Side-chain edits in a minibinder against an ArsR family regulator

The binder covers a largely helical surface of its target, a DNA-binding transcriptional regulator of the ArsR family from Actinomycetes. Leucine, valine and phenylalanine side chains form a hydrophobic patch there, bordered by acidic and basic residues. The binder, 64 residues long, meets this surface with two helices. All structures and binding effects described here are predicted by computation, and none is measured in the laboratory.

Target sequence: MHVFEVLGDPVRRRILELLADGEQTSGDLTAVIRGEFGISQPAVSQHLRVLRENGFARVHPEGARRLYAVDEQGLREVDEWLEGFRRHAKWQPRTP

Starting binder sequence: SGKEIAEKYREIVAGHLKKLKEFLKKAKAGEATEKDEEDAADNLYDMSEDLSAYLRVIMALASQ

In silico complex, binder last:
């Protein structure tokens, strides 16, 4: 899944911003996201899976809870990819 | 604040993505002009810069 597609979803961007404020459970995230976007807990869980699989979020267990957080190393790697993208685009502007 | 900056970039990125989606619809329909393609390339470059800025703010907030 492309970075632009993952970050193209406003729900996923909002989730990432919430996680930047601190680690929290999917339940905590769902409470905020449902109020703002009106989507279900399974829909929030699906967004979290996409964020995890693409290196934007990480999860670790704490007792019976699962805590989600920003994946800082993953975000650095995405930023490096974006830099490479810009270098390629600049080097080959509109030329096949 | 970092939080306010992240929200600002979120809106800027959303604008870039809307333009990209509109272009892709035109292109799939065979309706994209050469001008449309040039505008899309410029938009994509700008979006990559704004996404980088957005992610850097997110990382900074997360490391507090």

1. The Y54R variant is predicted to bind the target far less avidly than the starting design. On the binder's second helix, Y54 lies against target R13 and E17, hydrogen bonding to E17 and to the backbone of R13. With arginine there, the binder cannot be placed reliably. The likely cause is the loss of a ring that combines packing with hydrogen bonding, and Y54 stays.

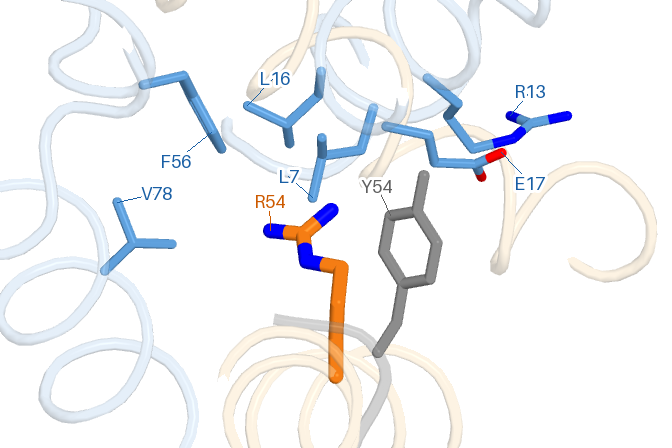
Y54R, overlaid on the earlier pose near target R13, L16 and E17, with the old side chain gray, the new one orange and target residues blue. In every panel, a dashed line is a polar contact in that particular model; the text goes by what most predictions agree on, which may be fewer bonds.

2. With L17S, in the first helix, predicted binding goes up. The leucine only rests against target G8, whereas serine keeps that contact and adds a hydrogen bond to the G8 backbone. Glycine leaves its backbone accessible, which may make a polar neighbour more suitable than a hydrophobic one. This variant becomes the best design so far.

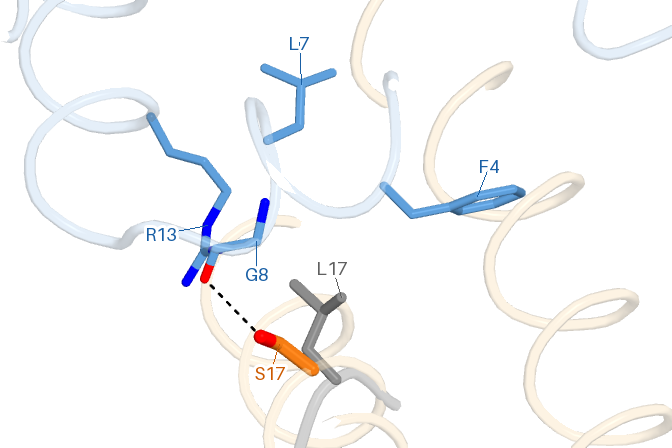
L17S beside target F4, L7, G8 and R13.

3. What E7F, R10K, L51V and R56E produce together is much weaker predicted binding. In the first helix, F7 gains contact with target E17, and K10 preserves the salt bridge to it. In the second, the shorter V51 still touches target F4 but exchanges L7 for L82. Binder R56 forms salt bridges with target D79 and E83, while E56 brings a negative charge close to D79. Despite some new packing elsewhere, binder S17 also loses its hydrogen bond. The charge reversal is a plausible cause, though it is not tested alone, and all four edits are dropped.

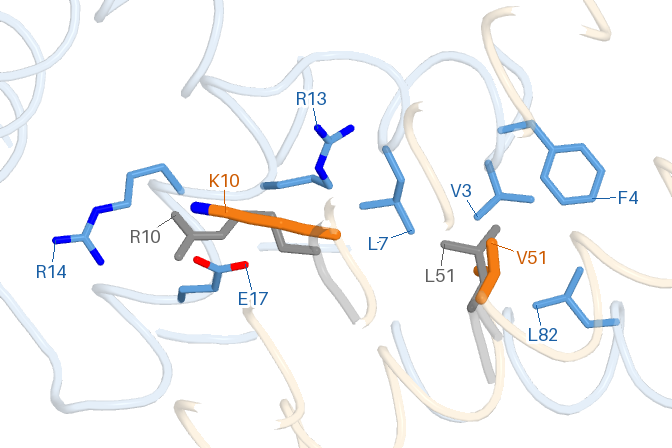
L51V and R10K with target F4, L7, R13, E17 and L82.

4. Following K3R, E38I, L61S and A62M, the binder is expected to hold the target far less tightly. Before the edits, binder K3 pairs with target D21, and E38 grazes target R94. Near the end of the second helix, L61 covers target A20, and A62 fits against target V70 and E72. The variant has no dependable bound arrangement. Serine may remove hydrophobic cover and methionine may crowd a small site, but these effects cannot be separated. None of the edits is kept.

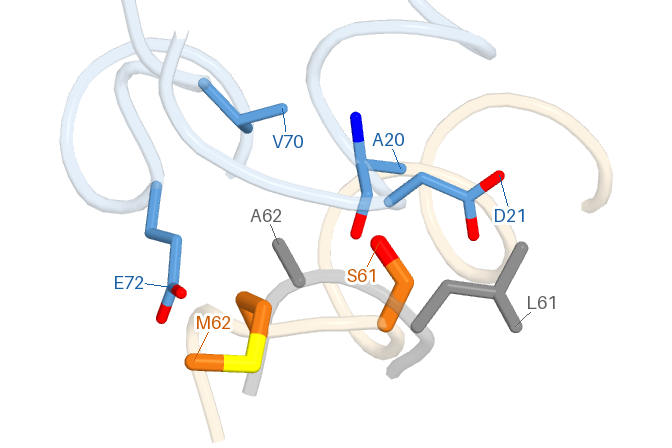
A62M and L61S, overlaid on the earlier pose near target A20, D21, V70 and E72.

5. The K3F variant is predicted to bind about as well as the best design so far. At the start of the first helix, the lysine's salt bridge to target D21 gives way to a ring resting on the same residue. Either the charge pair contributes little or the new packing compensates for it. K3 is retained.

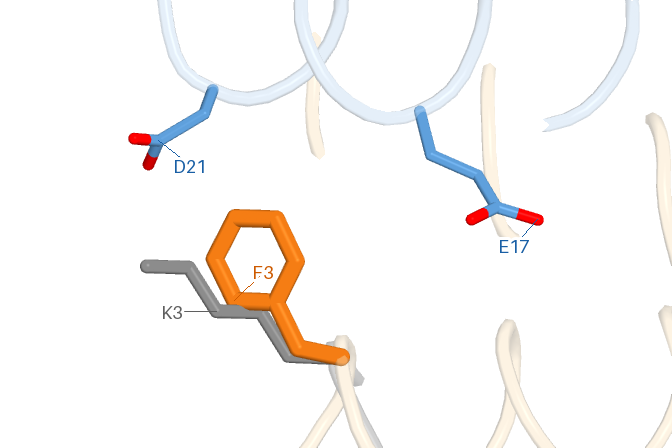
K3F beside target E17 and D21.

6. With V13A, predicted binding goes down sharply. Both valine and alanine at this first-helix position touch target R13, so the contacts alone do not explain the drop. The two extra methyl groups of valine may fill space at the interface or support the binder's own fold. V13 stays.

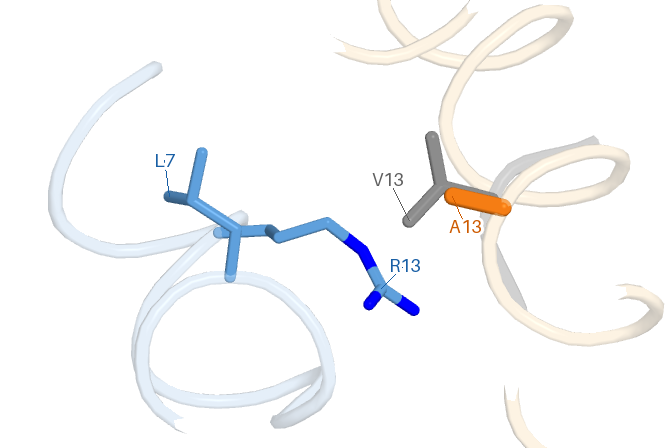
V13A beside target L7 and R13.

7. Together, A41T, Y45A, Y54M and M59Y produce much weaker computed binding. All lie in the second helix, where A41 has no lasting target contact, Y45 leans on target R86, Y54 hydrogen bonds to target R13 and E17, and M59 meets target L75 and R76. No trustworthy complex emerges after the edits. Losing Y54 may suffice, as the first variant suggests, although removing one ring at 45 and adding another at 59 could contribute. The set is discarded.

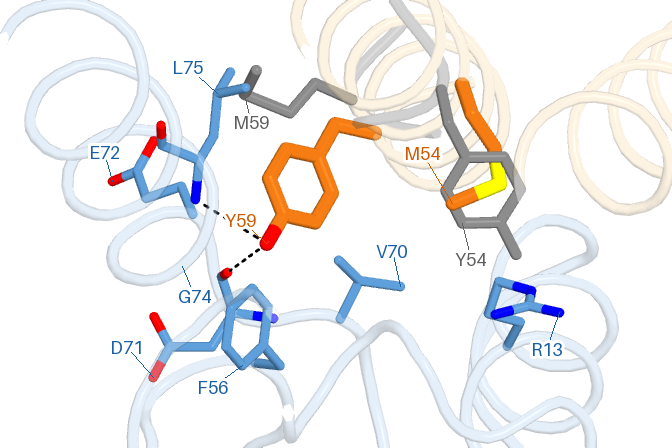
M59Y and Y54M with target R13, F56, V70, E72 and L75.

8. Following R10K, S17Y, I58N and L61M, the binder is predicted to bind far less tightly. In the best design so far, R10 pairs with target E17, S17 bonds to target G8, and L61 touches target A20. Binder I58 sits among target L16, E17, A20, V70 and L75. The variant's placement is too uncertain to assign contacts. A polar amide in that mostly hydrophobic pocket is probably costly, and tyrosine may be too large beside G8, but neither edit is isolated. Nothing is carried forward.

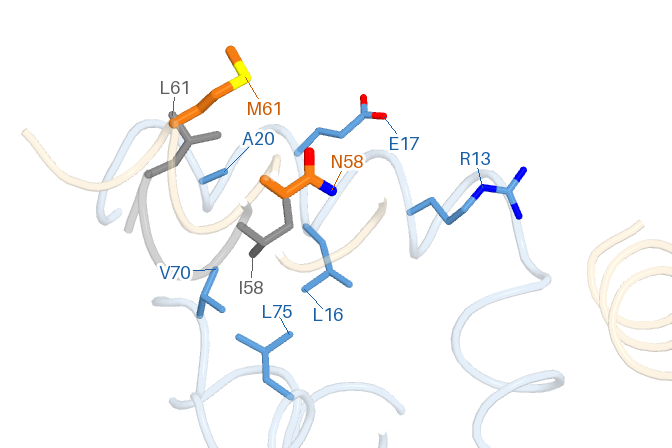
I58N and L61M with target L16, E17, A20, V70 and L75.

9. The Y54L variant is expected to bind far less avidly than the best design so far. Leucine is hydrophobic, but its side chain cannot reproduce the tyrosine's hydrogen bonds to target R13 and E17, and the binder finds no well-defined position. Since both a charged and a nonpolar replacement fare badly, the site appears to need the reach, ring or hydroxyl of tyrosine, which is retained.

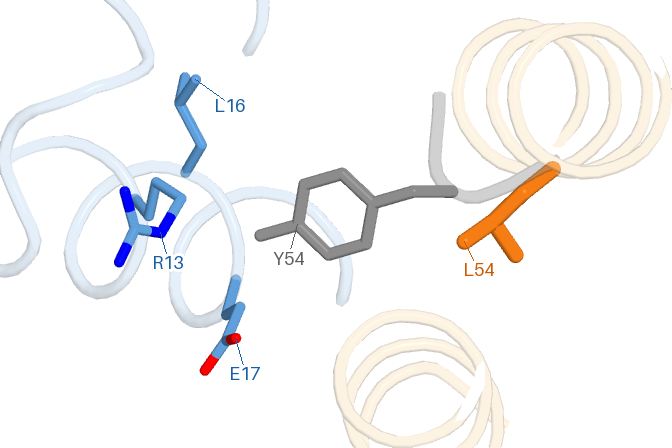
Y54L beside target R13, L16 and E17.

10. With R10Q, modelled binding goes up. Binder R10 forms a salt bridge with target E17 but also sits near the positive charge of target R14. Neutral glutamine lies against target R13 and E17 and hydrogen bonds to R13, while binder Y45 gains contact with target A89. Relief of repulsion and the new bond seem to outweigh the lost salt bridge. This variant is now the best design so far.

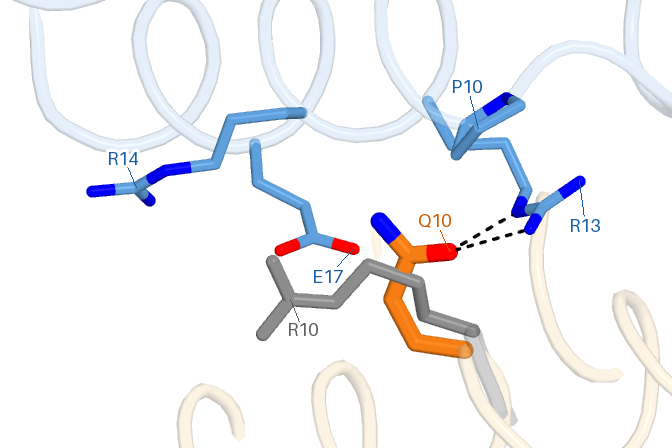
R10Q beside target P10, R13, R14 and E17.

11. What L44R produces is essentially unaltered predicted binding. Leucine at this second-helix position touches target F4, whereas arginine lies against target F85. The long aliphatic portion of arginine may simply trade one aromatic neighbour for another. L44 remains.

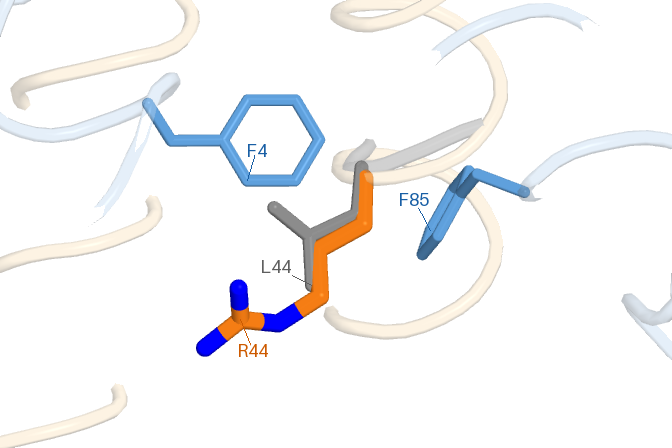
L44R beside target F4 and F85.

12. Following Q10S, D42K, M47Y and A53N, the binder is predicted to grip the target more tightly. S10 gives up the glutamine's packing but hydrogen bonds to target R13 through both backbone and side chain. K42 rests on target W91, which aspartate only brushes. Y47 keeps the methionine's contact with target F4 and adds a hydrogen bond to its backbone. Position 53 makes no stable target contact in either form. Elsewhere, binder K3 and L44 gain packing against target D21 and F85, while binder A6 and S17 lose theirs against target E17 and G8. The added hydrogen bonds may explain the gain, though no single edit can be credited. All four enter the best design so far.

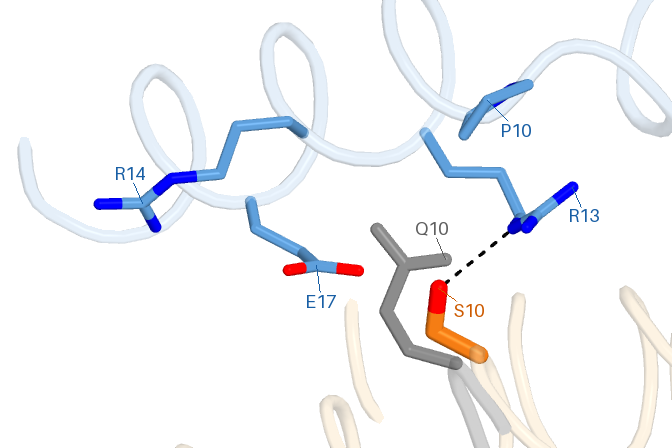
Q10S beside target P10, R13, R14 and E17.

13. The S17H variant is expected to bind about as well as the best design so far. By this stage binder S17 only skims target G8, and the larger histidine restores packing there. That contact apparently adds little in this setting, and serine is kept.

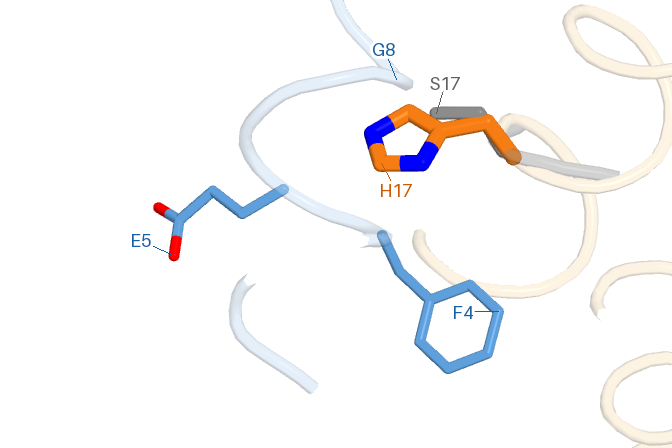
S17H beside target F4, E5 and G8.

14. With K42L, predicted binding stays put. Lysine lies along the ring of target W91, whereas leucine makes no persistent target contact. This suggests that the lysine's contact is dispensable, although K42 remains in the design.

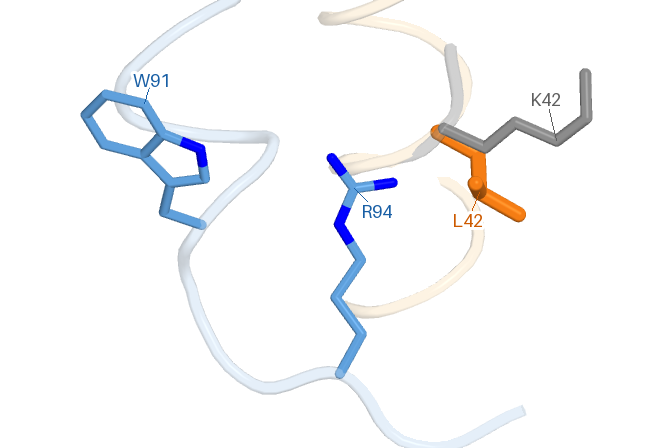
K42L with target W91 and R94.

15. The combination of E7K, L44V, E49Y and L55K produces weaker predicted binding. Position 7 stays marginal to target E17. V44 leaves target F4 for L82 and R86 while keeping F85, and Y49 loses the glutamate's contact with target R86. Binder L55 nestles among target L7, F56, L75 and V78, whereas K55 reaches only E72 and L75. The binder shifts, gaining contacts around target F4 but losing others, including that of binder V13 with target R13. A charge avoiding the hydrophobic pocket could drive this movement, though the other edits may share responsibility. All are dropped.

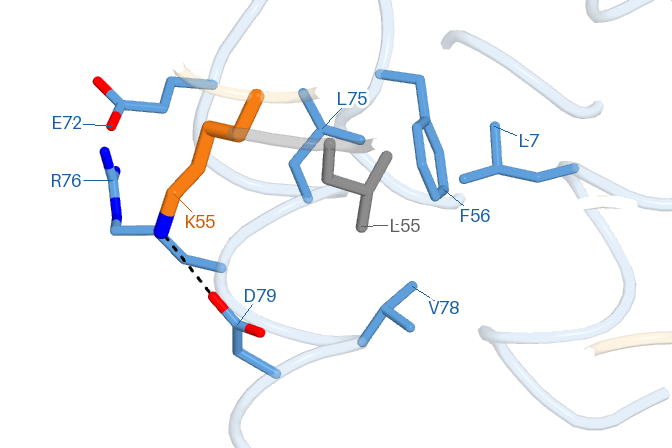
L55K with target L7, F56, E72, L75 and V78.

16. Following A14I, Y47M, S52D and I58T, the binder is expected to bind far less tightly. Beforehand, A14 scarcely reaches target R13, Y47 bonds to the target F4 backbone, S52 hydrogen bonds to target D79 and R86, and I58 fills its pocket. No convincing bound structure is obtained afterwards. Aspartate may repel D79, and the smaller, polar threonine may fill the pocket poorly, but the individual costs are unresolved. The edits are not kept.

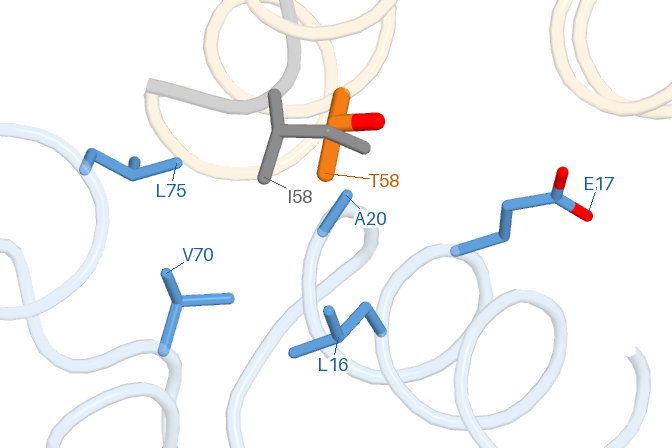
I58T among target L16, E17, A20, V70 and L75.

The best design overall is variant 12, which is predicted to bind far better than the starting design. It carries R10S (by way of glutamine), L17S, D42K, M47Y and A53N.

Final binder sequence: SGKEIAEKYSEIVAGHSKKLKEFLKKAKAGEATEKDEEDAAKNLYDYSEDLSNYLRVIMALASQ

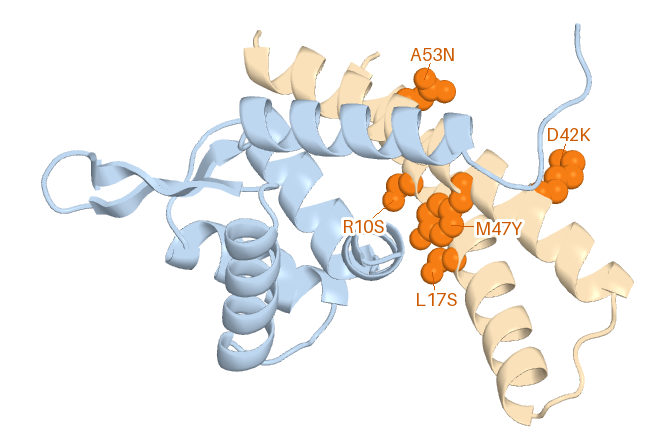
The final complex, with the target pale blue, the binder pale orange and side chains that differ from the start as orange spheres.

Against this target, the predictions favor a second helix that lays hydrophobic L51, L55, I58 and M59 across the patch formed by target F4, L7, L16, V70, L75 and V78. Around it they favor hydrogen bonding from binder Y54 to target R13 and E17, from Y47 to the target F4 backbone, and from S48 and S52 to target R86, with binder R56 facing acidic target D79 and E83. On the first helix they prefer valine to alanine at 13, a neutral polar residue at 10, and serine or histidine at 17. Binder positions 3, 42 and 44 each tolerate a marked change in chemistry. The clearest things to avoid are replacing Y54 and shrinking V13. Polar or charged residues at 55 and 58, and acidic residues at 52 and 56, also appear unfavorable, although that evidence comes only from combined edits.